The target is 5-carboxymethyl-2-hydroxymuconate isomerase from Alphaproteobacteria, possibly a single domain of it: MPHFIVEYSRSLETDAKHADLMAAAHEVAVASGQFGEADIKVRLYPVDHALVAGNAAATLHITIYLLSGRDQPTKKALTSALVKRFEGLVPSAKSISANAIDMDRETYSKISR

The starting design is a 63-residue minibinder: VSRFSSFSREEIEILKELVRRRIRELERRLAERAAAGIEEDDDETDLIRAKLSRARSTYAELQ

Structure prediction before any mutation:
């Protein structure tokens, strides 16, 4: 059920392969103890253009969509772990950030095969 | 060799606290259900126990 959306400047592919970017988010999610591994989804969204403080620069941001019910310190620790992991993985990024967004349990639907 | 051996010491400390918090919450939920008289073979109680077992295993691997 959690979705990790990794938006990143394409130039960061010099620092890390797609597989490394995906594995970083996935392994943090597993190690967090918050999710069953089978429920974790990770998607990459390369972007071609970004500004940081008005200047062209590489960025990386992770949005976590997760089912509601976790407290704020738990979500903060999870986003902090993601930022720390990606800091080491993509040293060329000018900005690295993450946030968590609660999904409404009553409107979430999925199938898994 | 731990599945998480590639994490830095700083990352491990963040993750350990996160997992410890999860363990305490799951333990609290089990205690509340026991105090409420919910049967030991309850399906929701079994789900909480499975989550707790997984969290404890993850915590051990982060050591």
């Amino acid at each position: 059920m959690p979705h990790f959306i990794v938006e990143y400047s394409r130039s960061l592919e010099t620092d890390a392969k797609h597989a490394d970017l995906m594995a970083a988010a996935h392994e943090v999610a597993v190690a967090s103890g918050q999710f069953g591994e089978a429920d974790i989804k990770v998607r990459l969204y390369p972007v071609d253009h970004a500004l940081v403080a008005g200047n062209a620069a590489a960025t990386l941001h992770i949005t976590i969509y997760l089912l509601s019910g976790r407290d704020q310190p738990t979500k903060k620790a999870l986003t902090s772990a993601l930022v720390k992991r990606f800091e080491g993985l993509v040293p060329s990024a000018k900005s690295i950030s993450a946030n968590a967004i609660d999904m409404d349990r009553e409107t979430y639907s999925k199938i898994s095969r | 060799v731990s599945r998480f051996s590639s994490f830095s010491r700083e990352e491990i400390e963040i993750l350990k606290e996160l997992v410890r918090r999860r363990i305490r919450e799951l333990e609290r939920r089990l205690a509340e259900r026991a105090a409420a008289g919910i049967e030991e073979d309850d399906d929701e109680t079994d789900l909480i126990r499975a989550k707790l077992s997984r969290a404890r295993s993850t915590y051990a691997e982060l050591q």

The site is largely helical. On the target, one stretch runs from H26 to E37, with a loop at G33 to F35, and another runs from R70 to R85. The binder lays R3, F4 and F7 of its N-terminal loop against the first stretch, while its first helix bridges the two through E10, E11, I14, L15 and L18. Its second helix touches the target's A31 through T58.

Every structure and binding effect here is inferred by computation, and none has been observed in an experiment. Each candidate is made from the incumbent, the best design so far, and compared with it.

The first candidate changes E to R at position 11, and it underperforms in silico. The binder's E11 packs against the target's K84 and R85, with a salt bridge to R85 and a hydrogen bond to its backbone. Arginine keeps no steady contact, and the binder adopts a different pose. Losing the charge pair probably matters, as may placing a positive group beside two others.

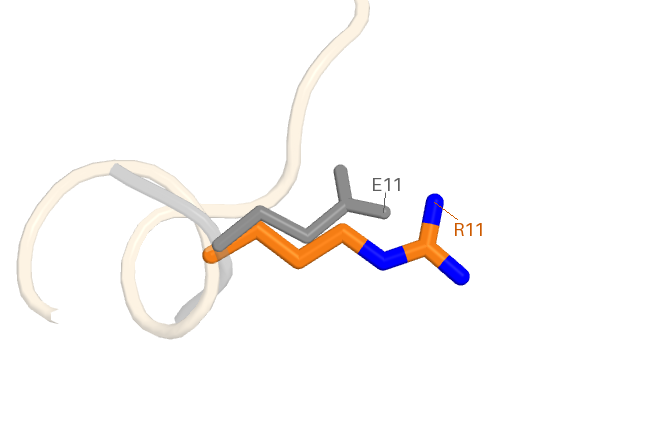
E to R at position 11, with the old binder laid onto the new pose; close-ups show old side chains in gray, new ones in orange and target residues in blue, though here none is near enough to draw. Throughout, dashed lines are the polar contacts of just the one model drawn; some don't hold up in repeat predictions, and the text doesn't count them.

Changing E to L at position 10 together with E to Y at position 11 greatly reduces predicted binding. These glutamates form salt bridges with the target's K84 and R85, respectively, and neither replacement carries a charge. No reliable pose emerges, so the damage cannot be divided between the mutations.

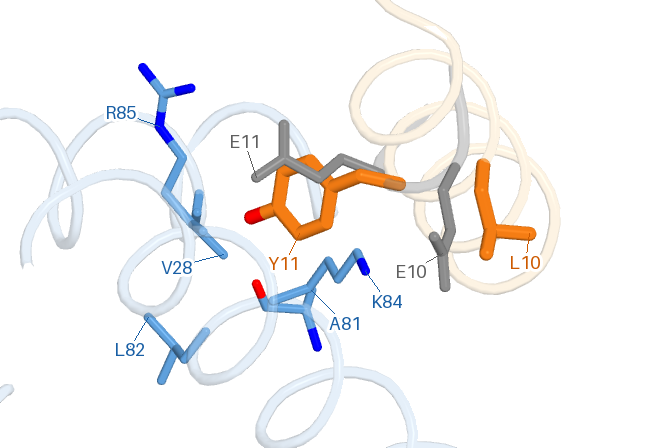
E to L at position 10 and E to Y at position 11, laid onto the earlier pose beside the target's V28, A81, L82, K84 and R85.

A candidate with F to E at position 4 and R to L at position 54 is far inferior by the score, and its placement is uncertain. The binder's F4 covers the target's V30 and A31, while R54, in the second helix, only grazes F35 and G36. A charge may suit that nonpolar patch poorly, but neither mutation is tested alone.

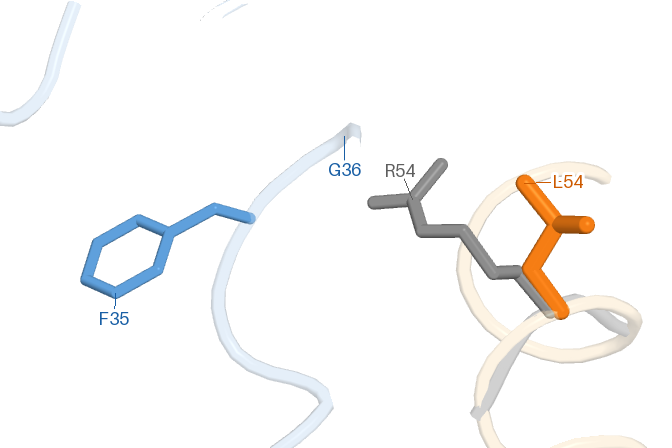
R to L at position 54, laid onto the earlier pose near the target's F35 and G36.

Next come F to Y at position 4 and L to Y at position 18, a pair predicted to destabilize the complex severely. The binder's L18 nestles among the target's S32, Q34, T74, A77 and L78, where an aromatic ring may fit badly. Position 4 also gains a hydroxyl beside nonpolar residues. With no dependable pose, either explanation remains possible.

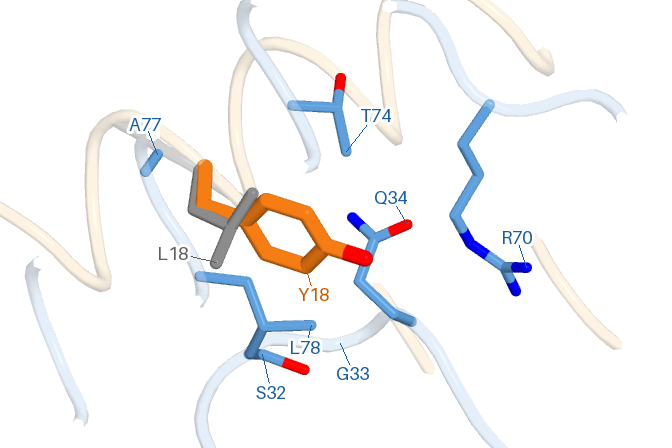
L to Y at position 18, laid onto the earlier pose among the target's S32, G33, Q34, R70, T74, A77 and L78.

With E to W at position 11 and L to V at position 18, the design underperforms badly in silico. Tryptophan cannot replace the salt bridge to the target's R85, and the shorter valine may underfill the space that leucine occupies. The model finds no convincing arrangement, and either loss could be responsible.

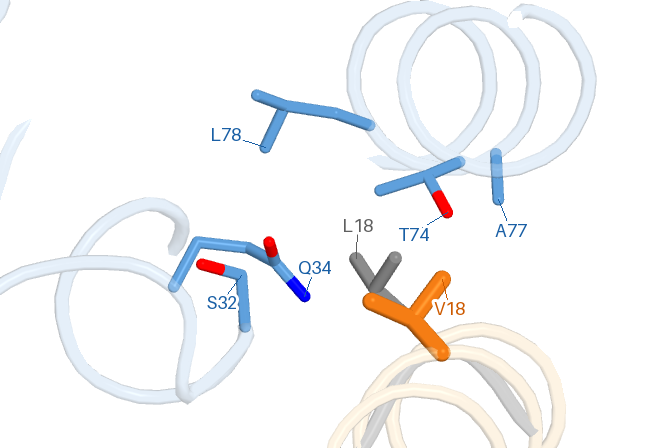
L to V at position 18, laid onto the earlier pose with the target's S32, Q34, T74, A77 and L78.

Mutating E to D at position 10 leaves predicted binding essentially unchanged. Aspartate is one methylene shorter, yet it retains both the packing and the salt bridge with the target's K84. The long, flexible lysine can presumably reach either acid. With nothing gained, the incumbent keeps E10.

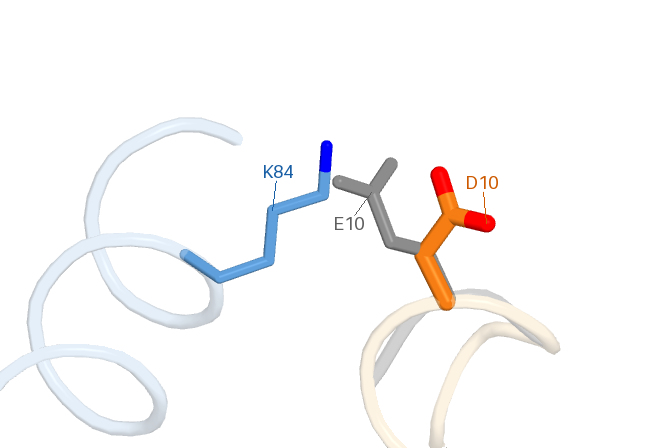
E to D at position 10, beside the target's K84.

The combination of F to M at position 4 and I to L at position 14 is much inferior by the score. In the incumbent, F4 rests on the target's V30 and A31, and I14 on A81. Both replacements stay hydrophobic, yet no trustworthy pose results. Side-chain shape may matter, although the contacts do not explain so large a drop.

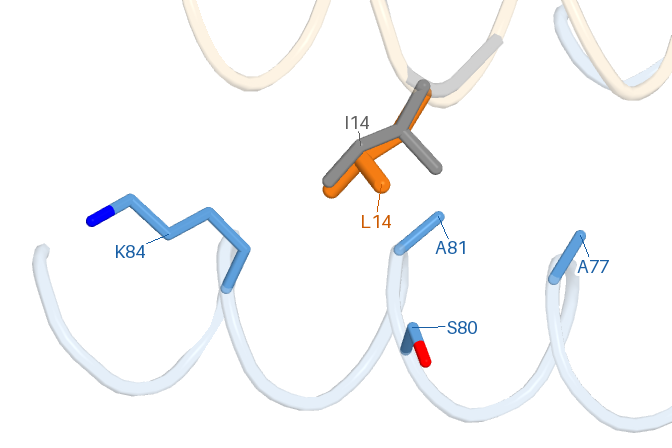
I to L at position 14, near the target's A77, S80, A81 and K84.

For R to D at position 3 with R to M at position 54, predicted binding falls sharply. The binder's R3 forms salt bridges with the target's E27 and E37 and lies against V30, so aspartate would put a negative charge among acids. That is a plausible cause, but the pose is unresolved and the mutation at position 54 may contribute.

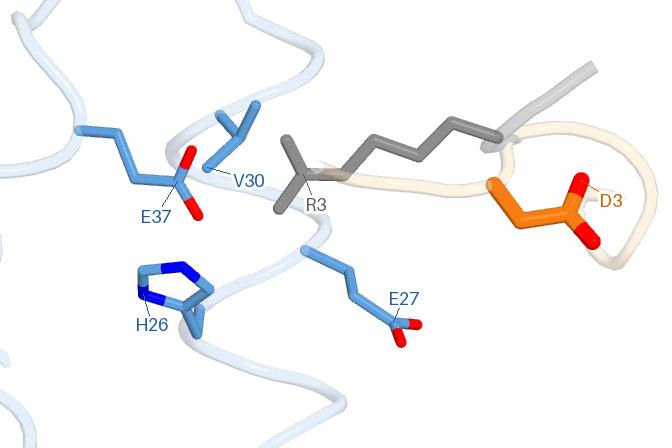
R to D at position 3, with the target's H26, E27, V30 and E37.

On its own, R to H at position 3 is predicted to destabilize the complex greatly, leaving no credible pose. Histidine is shorter than arginine and mostly uncharged at neutral pH, so it probably cannot bridge the target's E27 and E37. A change at this one loop position is enough to unsettle the modelled interface.

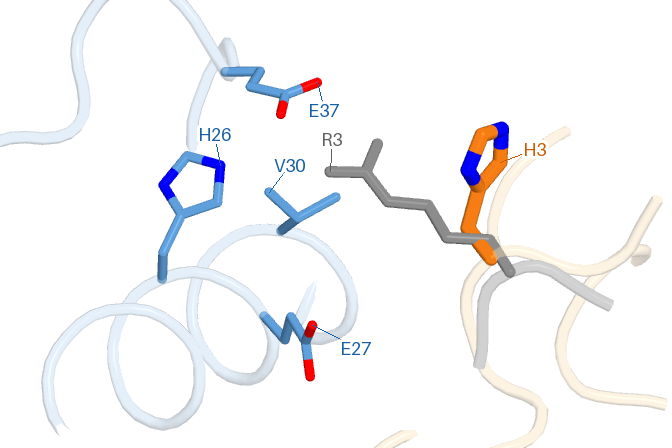
R to H at position 3, facing the target's H26, E27, V30 and E37.

The candidate with V to A at position 19 outperforms the incumbent in silico. Valine packs against the target's S32, whereas alanine makes a backbone-to-backbone hydrogen bond with it. The binder's R22 also gains packing on G33 and Q34, and its T58 on G33. The smaller side chain seems to let the helices settle closer to this target loop. This design becomes the incumbent, and A19 is carried forward.

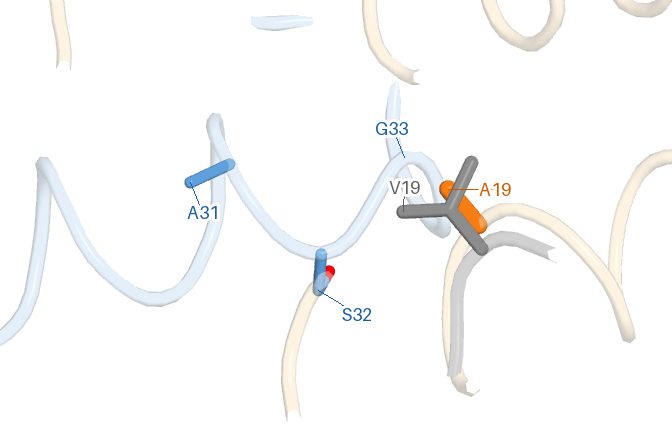
V to A at position 19, next to the target's A31, S32 and G33.

Pairing L to E at position 18 with A to V at position 19 strongly reduces predicted binding, and the pose can no longer be trusted. The incumbent's L18 adds a backbone hydrogen bond with the target's Q34 to its packing, and A19 bonds to S32. Since the starting design accommodates V19, burying a charge at position 18 is the likelier problem, though that mutation is not isolated.

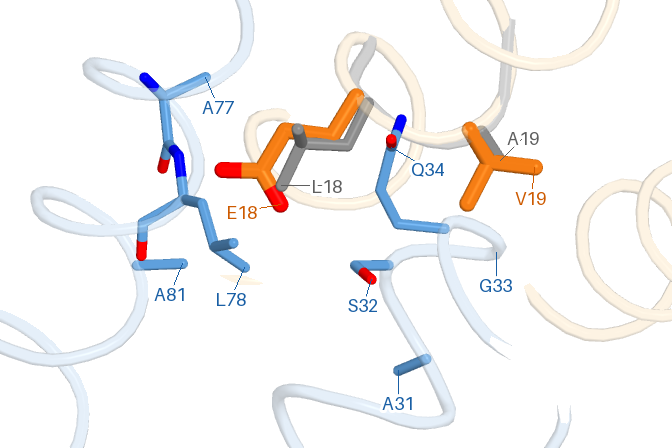
L to E at position 18 and A to V at position 19, laid onto the earlier pose near the target's A31, S32, G33, Q34, A77, L78 and A81.

L to T at position 18, alongside L to F at position 62, gives a design far inferior by the score. Threonine offers less nonpolar surface to the target's T74, A77 and L78. Near the binder's C-terminus, L62 touches the target's A31, where phenylalanine could be too bulky. No well-defined pose is available to distinguish these possibilities.

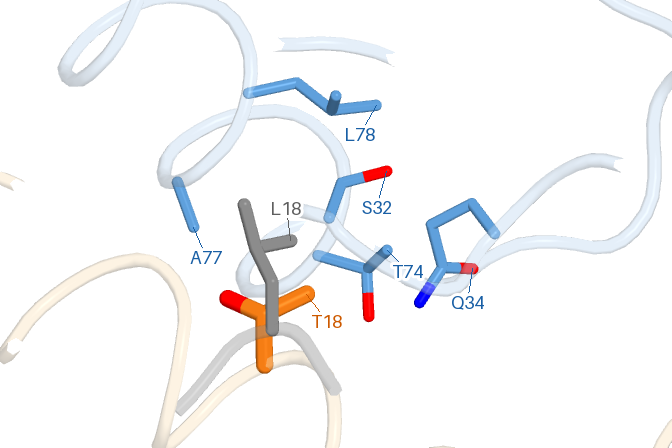
L to T at position 18, among the target's S32, Q34, T74, A77 and L78.

When the mutation is F to A at position 7, the design underperforms by a wide margin in silico. The binder's F7 packs against the target's E27, V28, A31 and R85, spanning both stretches of the site. A methyl group cannot cover that surface, and the binder loses any clear placement. The ring appears to anchor the N-terminal loop.

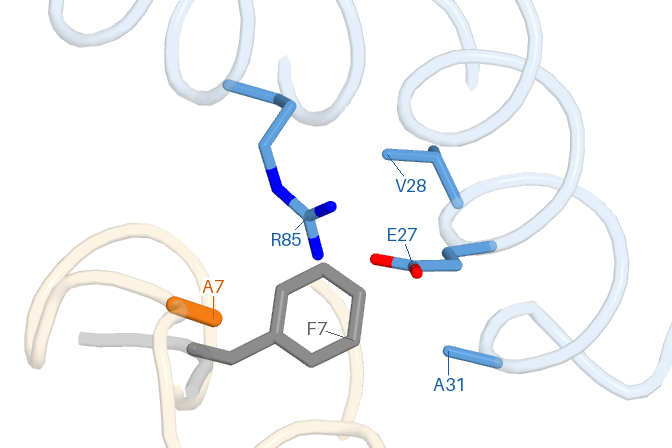
F to A at position 7, with the target's E27, V28, A31 and R85.

Changing R to K at position 3 reduces predicted binding. Lysine preserves the positive charge, but it only brushes the target's V30 and E37, and the salt bridges to E27 and E37 disappear. Together with the histidine result, this suggests that the position needs arginine's reach and broad guanidinium group as well as its charge.

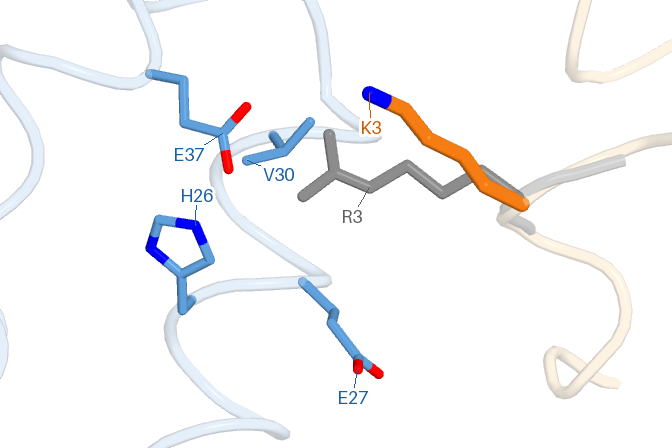
R to K at position 3, near the target's H26, E27, V30 and E37.

Another candidate combines R to N at position 54 with T to I at position 58, and it is predicted to stabilize the complex. Isoleucine keeps threonine's contacts with the target's A31 and G33 and extends to V30. Position 54 stays peripheral, grazing G33 and F35 in place of G36, while the binder's R22 gains a hydrogen bond to the backbone of Q34. Added nonpolar packing is a reasonable explanation, but the credit belongs to the pair. Both mutations pass into the new incumbent.

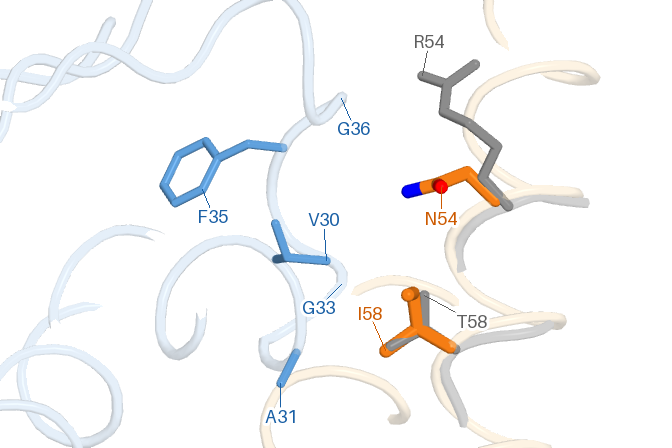
T to I at position 58 and R to N at position 54, beside the target's V30, A31, G33, F35 and G36.

Introducing F to V at position 4 and L to W at position 15 makes the design markedly inferior by the score. The binder shifts to another pose, in which V4 has no lasting contact in place of phenylalanine's hold on the target's V30 and A31. W15 retains A31 but loses S32. Too little bulk at position 4, too much at position 15, or both could be the cause.

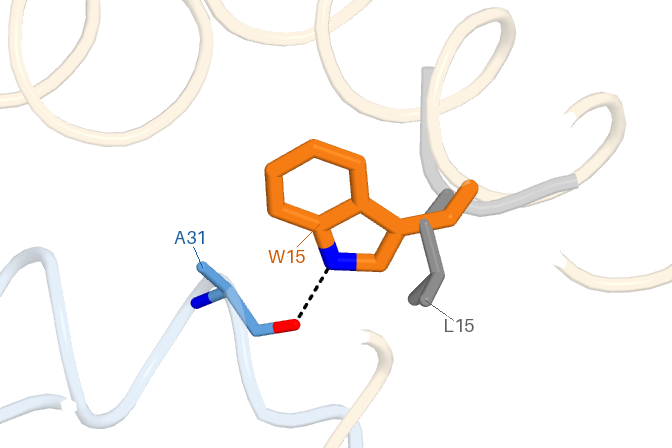
L to W at position 15, with the old binder laid onto the new pose and the target's A31 drawn.

With E to F at position 11, the candidate underperforms in silico. Phenylalanine packs more widely, against the target's V28, A81, K84 and R85, but gives up the salt bridge and hydrogen bond to R85. The binder's S6 also loses its hydrogen bonds to R85, and R3 its salt bridge to E27, although R21 gains a bond to the backbone of the target's P73. The extra packing apparently does not make up for the lost polar network.

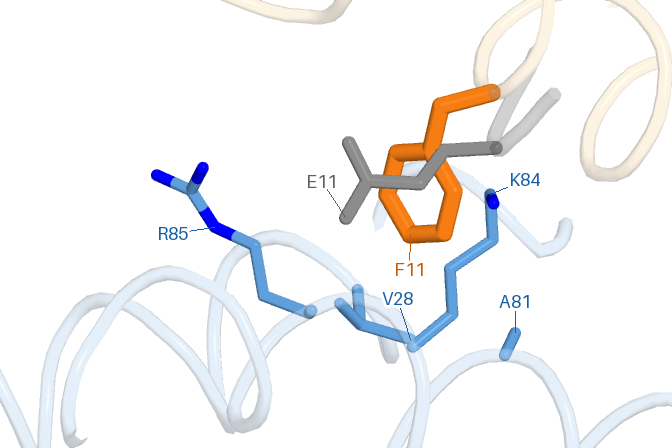
E to F at position 11, among the target's V28, A81, K84 and R85.

The best design overall carries V to A at position 19, R to N at position 54 and T to I at position 58. It far outperforms the starting design in silico, and its interface is modelled with confidence.

Its sequence is: VSRFSSFSREEIEILKELARRRIRELERRLAERAAAGIEEDDDETDLIRAKLSNARSIYAELQ

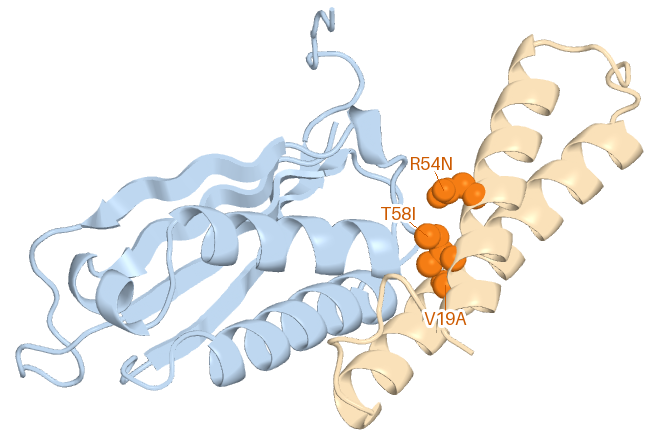
The whole final complex, with the target in pale blue, the binder in pale orange and side chains that differ from the start as orange spheres.

The predictions favor a binder that matches the charges at the edges of this site. That means arginine at position 3 for the target's E27 and E37, glutamate at position 11 for R85, supported by the binder's S6, and either acid at position 10 for K84. Between them, the favored design has an aromatic F7 and nonpolar F4, I14, L15 and L18, although the evidence for those last four comes only from paired mutations. Near the target's V30 to Q34, the models prefer a small residue at position 19, which appears to allow close backbone contact, and isoleucine at position 58 accompanied by asparagine at position 54.

The predictions argue against trimming F7, substituting lysine or histidine for R3, or trading the acid at position 11 for a positive charge or an aromatic ring. They also counsel caution at positions 4 and 18, where every candidate carrying a replacement fares far worse in silico.